# Reshaping a helical minibinder against an Alistipes LEA-2 domain protein

One phenylalanine near the target's C-terminus touches both helices of the starting binder, an 80-residue miniprotein. The target is a late embryogenesis abundant protein LEA-2 subgroup domain-containing protein from Alistipes, and its site extends from that ring across largely nonpolar strands and helices.

Target sequence: MKRLHILCLALLAAATLSGCHRYLAREVRIVPKDIETYGSAGADVTLHVANRGGRPLRFEAAALSLAYDGGEVLRATLRDTVTVASGWEGDVRMRCRLRVPDRAALYAVQRKLQRAETQRMTVSFALRLRVGDAVKKIGRRRMPLSDFLNTFGLRPEDLLTDSE

Starting binder: EEEEEEDEEERRRTEIIFSIVLNTLLKILFVIFFAAIFFFLDGGDEEEARREARRSIRRAFRSLRESERILAELLQEDEE

Folding the sequences together gives this model.
Amino acid sequence: MKRLHILCLALLAAATLSGCHRYLAREVRIVPKDIETYGSAGADVTLHVANRGGRPLRFEAAALSLAYDGGEVLRATLRDTVTVASGWEGDVRMRCRLRVPDRAALYAVQRKLQRAETQRMTVSFALRLRVGDAVKKIGRRRMPLSDFLNTFGLRPEDLLTDSE
Amino acid sequence: EEEEEEDEEERRRTEIIFSIVLNTLLKILFVIFFAAIFFFLDGGDEEEARREARRSIRRAFRSLRESERILAELLQEDEE
């Protein structure tokens, strides 16, 4: 009796942990397809999303930005909630509000990135995602871009070539 | 008037350059965002998530490099 209950709890825990921790990587595929901009005020991001899991996805809030030397260069904020039903595959549209405080800064940052010059660049991102009934949040403020790349085993110079 | 046409052409060129730059940086920013989502929210297979994020980031920067030639033609190396 006790061994059977312990085995049931262990099986439930393993299934829960495996499902939770691997759900987004194995059950959900998101592929950005296109970005359409409307001046400097808005953008529509088209994603191809396959949600093969048993739980709906809901993007409730999202914000991301790029800064140089402490000044905001570009910010995008999700305007509307995006829902992807369980088992759904298709194109969805994320409508975003944009802010570009200084066009010259935008041009300078683009030139620097073309040369893999990431000094004084930071990224910020925040997401509130609902997976079924569970709310998941991530956020980083003013994370150095080089530190972000290092998380994935990339140095800035690795972005100048296609090899390794 | 010829002055008005020249000003309108310059304004149009400036907006095209801005749109290309904005679109390119947004692609990179959104790839950064989705890489963060899959890596930081999914703690299961860290190696697989890292590998997928790395590929996505490389693709986004390859796209940036590929657009460089178009921008260089339009900008002609900052006339200053």
């Amino acid at each position: 009796m006790k061994r059977l209950h312990i085995l049931c709890l262990a099986l439930l825990a393993a299934a829960t942990l495996s499902g939770c921790h691997r759900y987004l990587a194995r059950e959900v595929r998101i592929v950005p397809k296109d970005i359409e901009t409307y001046g400097s005020a808005g953008a529509d991001v088209t994603l191809h999303v396959a949600n093969r899991g048993g739980r709906p996805l809901r993007f409730e809030a999202a914000a991301l930005s790029l800064a140089y030397d402490g000044g905001e260069v570009l910010r995008a904020t999700l305007r509307d909630t995006v829902t992807v039903a369980s088992g759904w595959e298709g194109d969805v549209r994320m409508r975003c509000r944009l802010r570009v405080p200084d066009r010259a800064a935008l041009y300078a940052v683009q030139r620097k990135l073309q040369r893999a010059e990431t000094q004084r660049m930071t990224v910020s991102f925040a997401l509130r995602l609902r997976v079924g009934d569970a709310v998941k949040k991530i956020g980083r403020r003013r994370m150095p871009l080089s530190d972000f790349l290092n998380t994935f085993g990339l140095r800035p110079e690795d972005l100048l070539t296609d090899s390794e | 008037e010829e002055e008005e046409e020249e000003d309108e052409e310059e304004r149009r060129r400036t907006e095209i350059i801005f749109s290309i730059v904005l679109n390119t940086l947004l692609k990179i920013l959104f790839v950064i965002f989705f890489a963060a989502i899959f890596f930081f929210l999914d703690g299961g297979d860290e190696e697989e998530a890292r590998r997928e994020a790395r590929r996505s980031i490389r693709r986004a920067f390859r796209s940036l490099r590929e657009s460089e030639r178009i921008l260089a033609e339009l900008l002609q190396e900052d006339e200053e």

All structures and binding outcomes here are computed, not measured. Each variant is built on, and compared with, the best design so far, called the template. Mutations are always in the binder.

## L25W/F33E/F34L/R58S

In helix 1, L25 touches target L106 and Q110, F33 sits among target A62, L64, F125 and L127, and F34 meets target I30, P32 and L47. In helix 2, R58 hydrogen-bonds to the target's C-terminal backbone.

Predicted affinity is far lower. No reliable pose emerges, but burying glutamate in the nonpolar pocket around position 33 is a plausible cause.

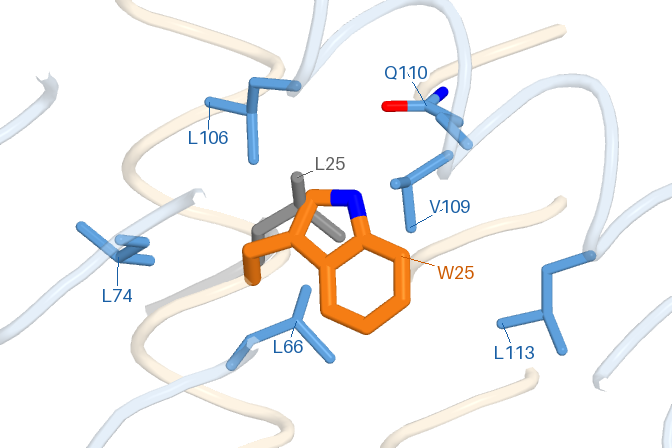
L25W near target L74, L106 and Q110, with the old side chain gray, the new one orange and target residues blue. Only one of the repeated predictions is pictured each time, with dashes for its possible hydrogen bonds; the text follows the consensus of the predictions, so the two can differ.

## L25A/F30I/F61W/L71S

L25 rests on target L106 and Q110, F30 on target V45, L64, A76 and C96, and F61 on target L113 and L159. L71 grazes target Q110.

This variant ranks far lower. Binder I30 shifts toward target P32 and I35, and W61 keeps its partners, but A25 scarcely reaches the target and S71 loses touch. Lost packing at position 25 may contribute, though no mutation is isolated.

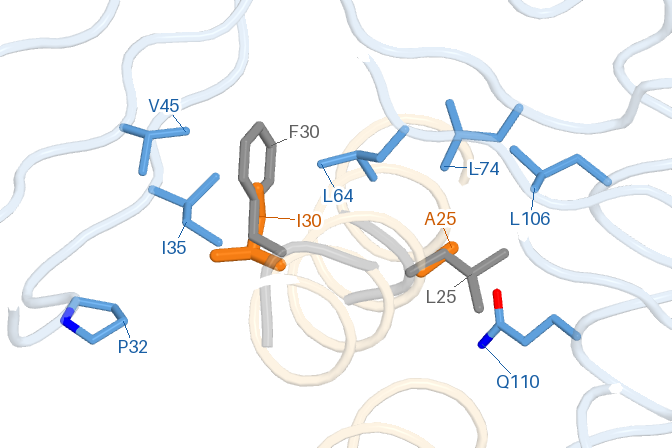
F30I and L25A with target P32, I35, V45 and L106.

## L25V/K27Y/I32L

Along helix 1, L25 contacts target L106 and Q110, K27 lies against target I35, and I32 touches target V123 and F148.

The combination is predicted to be helpful and becomes the template. V25 adds target L74, Y27 stays on target I35, and L32 keeps target F148. Nearby, binder L29 gains target L66, so the helix may fit more closely overall.

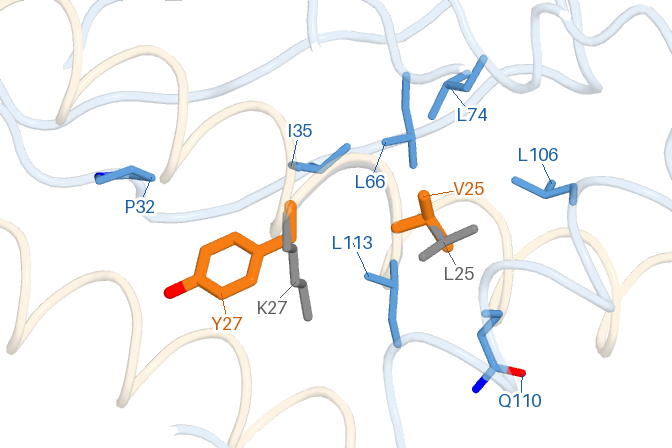
L25V and K27Y with target I35, L74, L106 and Q110.

## D42E/F61L/E68D

D42 hydrogen-bonds to the backbone of target Y23, L24 and A25. F61 bridges target L113 and L159, and E68 touches target Q114.

The result is a far poorer predicted binder. D68 hydrogen-bonds to target Q114, but E42 loses the backbone bonds and L61 no longer reaches target L113. Either loss could matter.

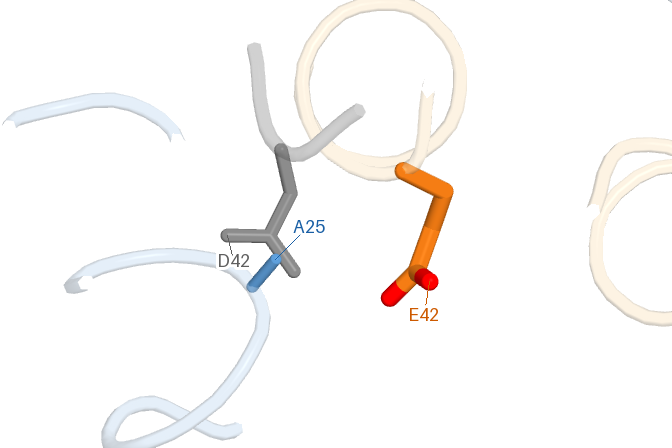
D42E beside target A25, with the old binder laid onto the new pose.

## E15D/A53F/F61M

E15 forms a salt bridge with target R103. A53 sits against target F152, the ring shared by both helices, and F61 spans target L113 and L159.

These mutations are predicted to be highly damaging. D15 keeps the salt bridge, but F53 finds no stable contact and M61 loses target L113. Position 53 may lack room for a ring, while flexible methionine may be a poor substitute for one.

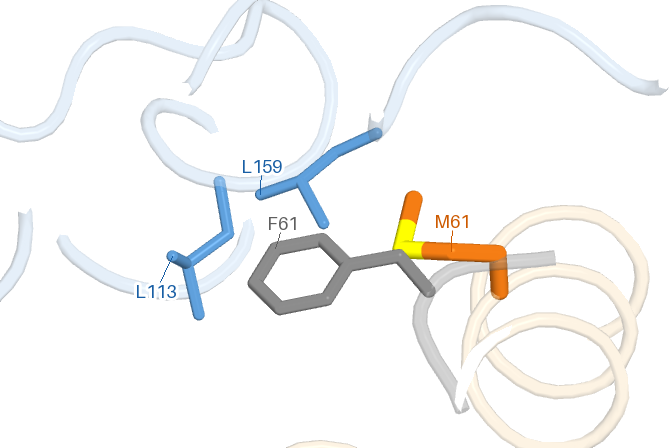
F61M with target L113 and L159.

## F30I/F38N/D42R/R58K

F30 touches target V45 and L64, F38 covers target L24, A25, V28 and I30, and D42 bonds to the backbone of target Y23 through A25. R58 hydrogen-bonds to target D158, T161 and S163.

Predicted affinity is higher, and this variant becomes the template. Binder I30 settles on target P32, I35 and V45, and N38 hydrogen-bonds to the backbone of target I30. R42 meets target R26, while K58 holds the backbone of target T161 and S163. Satisfying a strand's backbone with asparagine may help, but the credit belongs to the set. F30I also appeared in a much lower-ranking variant, which shows how little one combination says about each member.

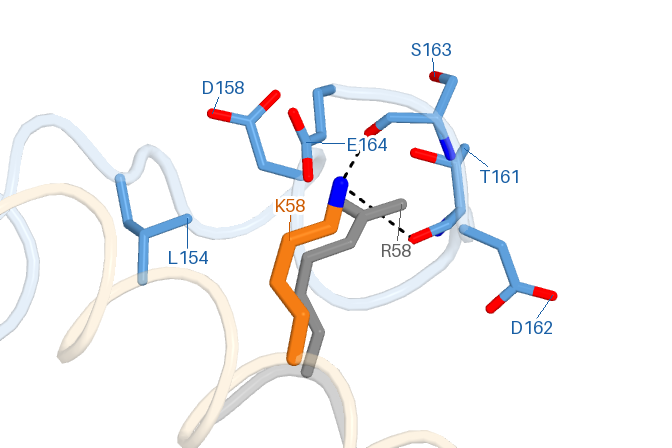
R58K with target L154, T161, D162 and S163.

## A35Q/E46F/K58T

A35 grazes target F152, the loop residue E46 pairs with target R26, and K58 bonds to the target's C-terminal backbone.

The variant ranks lower. Q35 gains packing on target F152, but F46 cannot form the salt bridge and short T58 hardly reaches the tail. The polar losses probably outweigh the gain.

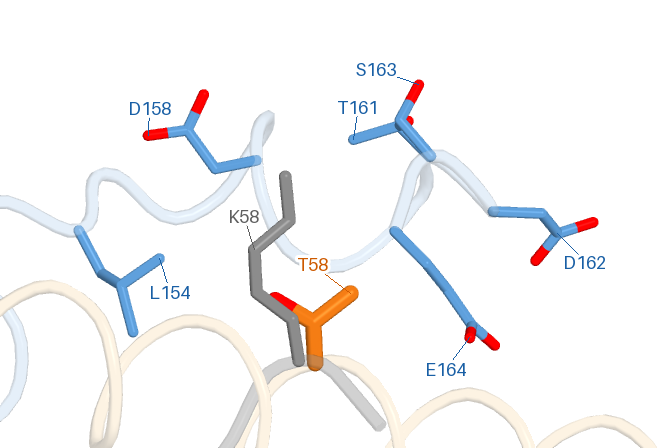
K58T with target L154, D158, T161 and S163.

## V21A/F40M/R50W/L64S

V21 touches target L106, Y107 and Q110, F40 meets target I138, and R50 engages target T151 and F152. Binder L64 lies on target L113 and Q114.

Together these are predicted to be harmful. M40 and W50 retain their partners, whereas A21 loses target L106 and S64 loses target L113. Shrinking those side chains probably loosens the packing on this target helix.

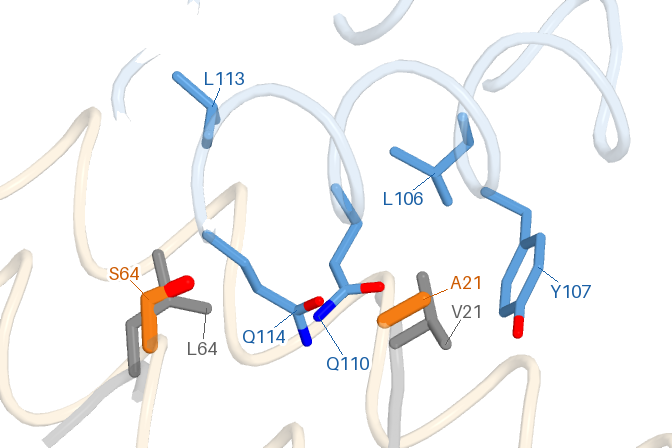
V21A and L64S with target L106, Y107, L113 and Q114.

## F34I/R42D/E46K

F34 rests on target I30, P32 and L47, while R42 and E46 both engage target R26.

Predicted affinity is about the same, so the template stays. I34 keeps target I30 and P32, but D42 and K46 both leave target R26. That peripheral contact appears dispensable, and a smaller hydrophobic residue seems adequate at position 34.

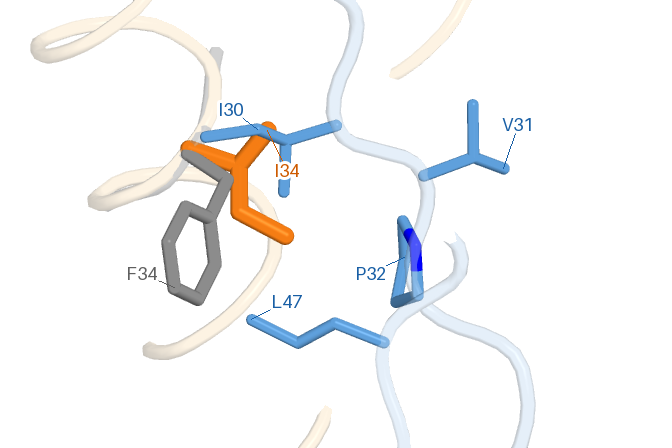
F34I with target I30, P32 and L47.

## N23W/V25N/R50N

N23 hydrogen-bonds to the backbone of target I35, and R50 to that of target T151. V25 nestles among target L74, L106 and Q110.

The set is predicted to be tolerated, without displacing the template. W23 keeps the backbone bond and packs against target I35, N25 hydrogen-bonds to target Q110, and N50 only brushes target F152. A polar residue may be acceptable at position 25 because it finds a partner.

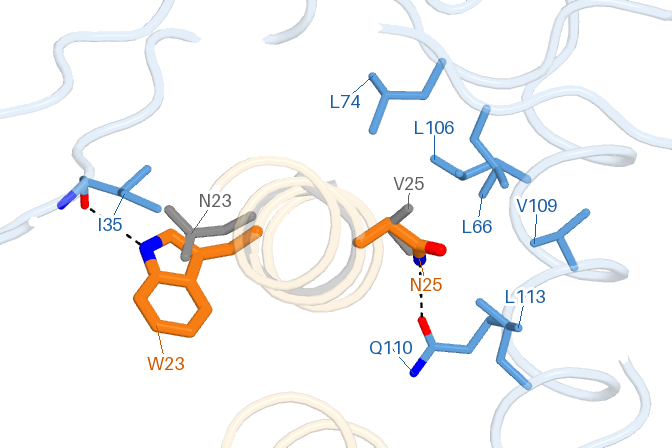
V25N and N23W with target I35, L106 and Q110.

## F18W/V25L/F39S

F18 sits among target S40, V100, R103, L106 and Y107. V25 reaches target L74, L106 and Q110, and F39 covers target T151 and F152.

This is a poorer predicted binder. W18 keeps the same neighbors, but L25 loses target L74 and S39 loses target T151. Thinner packing may be responsible, although a cost from the bulkier tryptophan cannot be excluded.

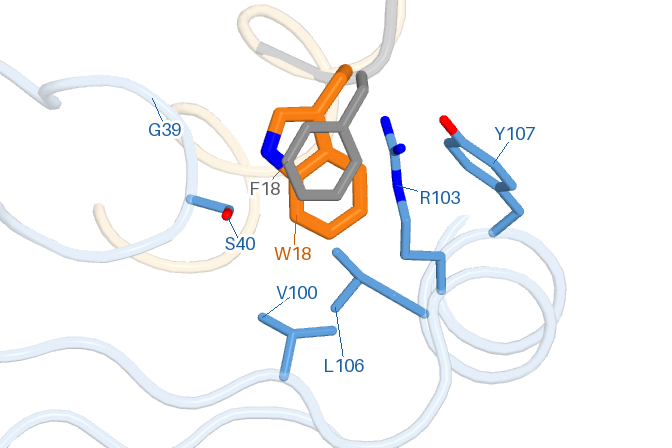
F18W with target S40, V100, R103, L106 and Y107.

## R54Y/I57L/F61H/L64E

Along helix 2, R54 bonds to the backbone of target G153, and I57 touches target F152 and L154. Binder F61 and L64 share target L113.

Predicted affinity is much lower. Y54 disengages and L57 makes only glancing contact. H61 hydrogen-bonds to the backbone of target L159 and L160, and E64 to target Q114, but both leave target L113. The new hydrogen bonds apparently cannot replace the nonpolar packing.

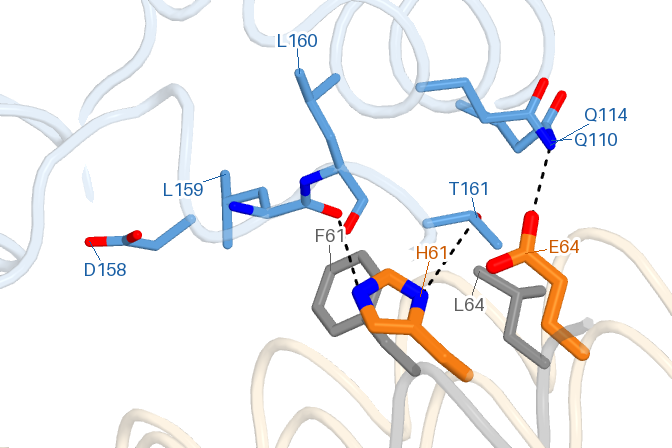
F61H and L64E near target Q114, L159 and L160, with the old binder laid onto the new pose.

## F18I/E46R/R50E/S56N

F18 fills the pocket around target V100 and Y107, E46 pairs with target R26, and R50 bonds to the backbone of target T151. S56 has no lasting contact.

The mutations are predicted to be damaging. I18 retains only target R103, E50 loses the backbone bond, and R46 and N56 lack stable partners. Since earlier variants lost the bonds at positions 46 and 50 without ranking lower, the underfilled pocket is the likeliest cause.

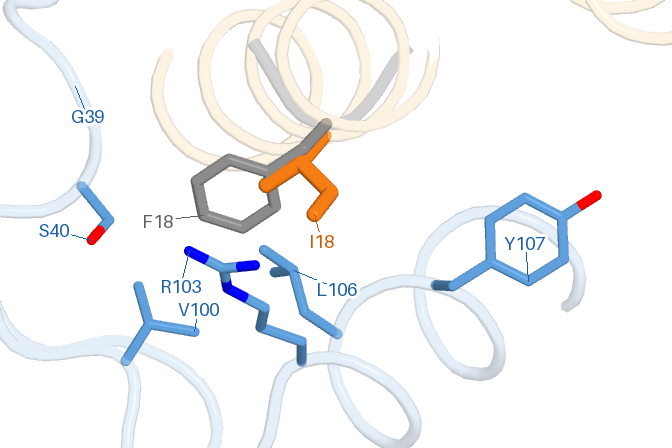
F18I with target V100, R103, L106 and Y107.

## E15F/L32Q/I37L/E46K

E15 and E46 form salt bridges with target R103 and R26, respectively. L32 touches target F148, and I37 meets target L127 and I138.

This design ranks lower than the template. Both salt bridges vanish, F15 moves to target G39, and Q32 and L37 keep their neighbors. Placing a polar amide against target F148 may be costly even though the contact persists.

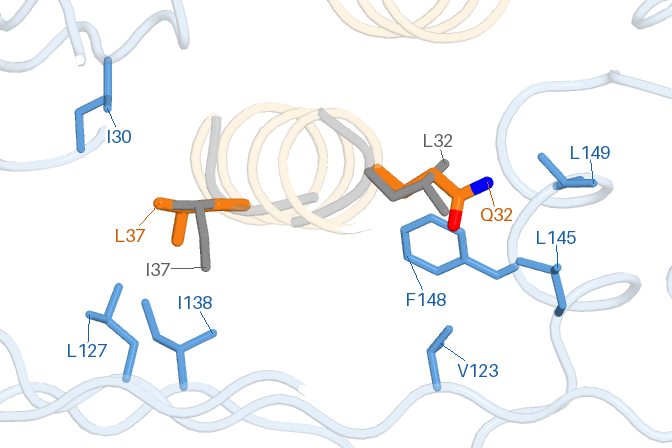
I37L and L32Q with target L127, I138 and F148.

## E15R/I37L/L41Y/R54K

E15 pairs with target R103, I37 touches target L127 and I138, and L41 contacts target A25, V28, L129 and I138. R54 engages target G153 and L154.

The changes are predicted to be harmless but bring no gain, so the template stays. R15 disengages, L37 keeps target I138, Y41 reaches target H21, L24, K136 and I138, and K54 lies along target F152 through L154. The salt bridge at position 15 seems either minor or offset by new packing.

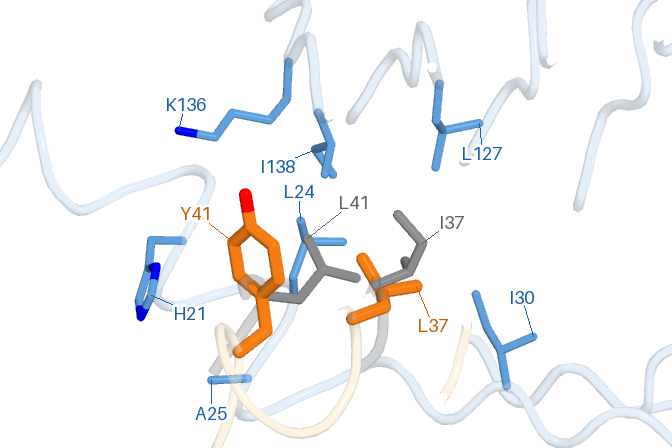
L41Y and I37L with target H21, L24, K136 and I138.

## I30Y/A36W/N38I/F61W

Binder I30 touches target P32, I35 and V45, and A36 faces target F125 and F148. N38 bonds to the backbone of target I30, and F61 bridges target L113 and L159.

The variant ranks about level with the template, which is kept. Y30 adds backbone bonds to target K33 and T46, and W36 extends to target R140, M143 and F152, while I38 loses the hydrogen bond. Gains and losses may cancel. W61 preserves the bridge, suggesting that a large aromatic fits here and that the earlier F61W variant suffered from its other mutations or their combination.

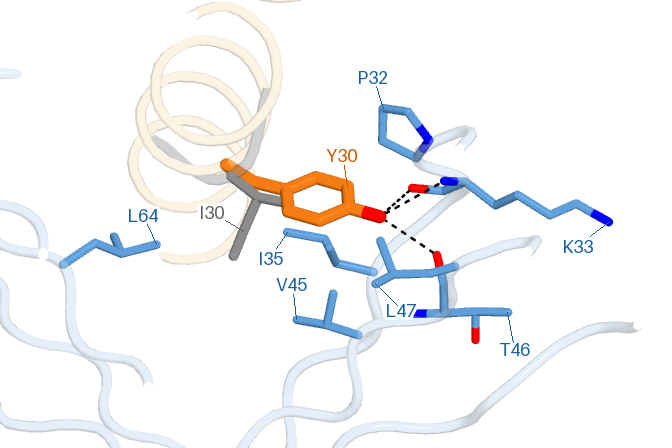
I30Y with target P32, K33, I35, V45 and T46.

## L22Y/R54K/R59N/L64F

L22 sits among target T37, L74, L98 and L106, and R54 bonds to the backbone of target G153. R59 has no stable partner, and binder L64 touches target L113 and Q114.

Predicted affinity is lower. Y22 adds target S40 and V100, F64 adds target Q110, K54 loses the backbone bond, and N59 stays free. The contacts do not clearly explain the drop, though the larger rings may crowd the interface.

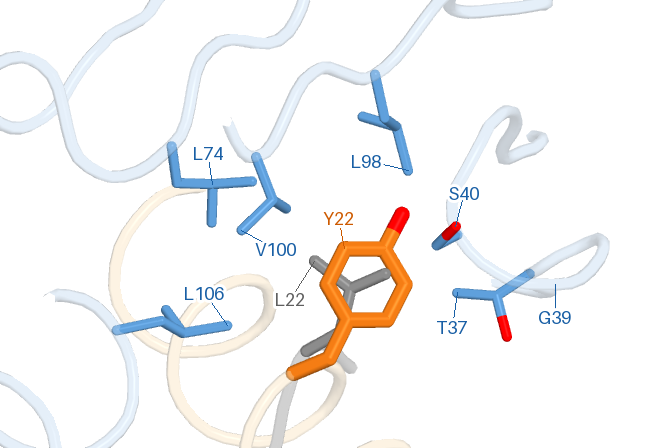
L22Y with target T37, S40, L74, L98 and V100.

## The final design

The best design carries L25V/K27Y/I32L together with F30I/F38N/D42R/R58K. It is a better predicted binder than the start, and its interface is modelled with confidence.

Final binder: EEEEEEDEEERRRTEIIFSIVLNTVLYILIVLFFAAINFFLRGGDEEEARREARRSIKRAFRSLRESERILAELLQEDEE

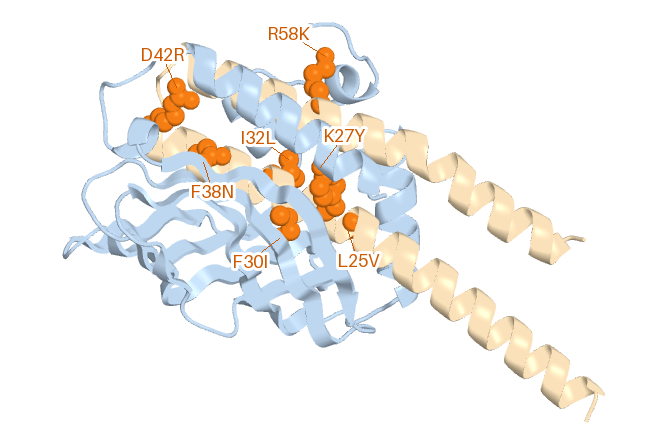
The final complex, with the target pale blue, the binder pale orange and side chains that differ from the start as orange spheres.

## What this target wants from a binder

The predictions favor a long nonpolar face on helix 1, with an aromatic at binder position 18, leucines at 22, 26, 29 and 32, and phenylalanine at 33. The top-ranked design combines this face with compact V25 and I30, and with N38 bonded to a target strand. On helix 2, they favor a small residue at 53 beside target F152, aliphatic residues at 57 and 64, and a long basic residue at 58. Position 61 appears to need a large aromatic bridging target L113 and L159, as every variant that broke this bridge ranks far lower.

Binder positions 23, 34, 36 and 41 appear adaptable, and the salt bridges at 15 and 46 seem optional. The predictions argue against burying charge, trimming positions 21, 25, 39 or 64 to alanine or serine, and trading nonpolar packing for hydrogen bonds. Because the mutations always came in groups, each of these preferences remains an inference.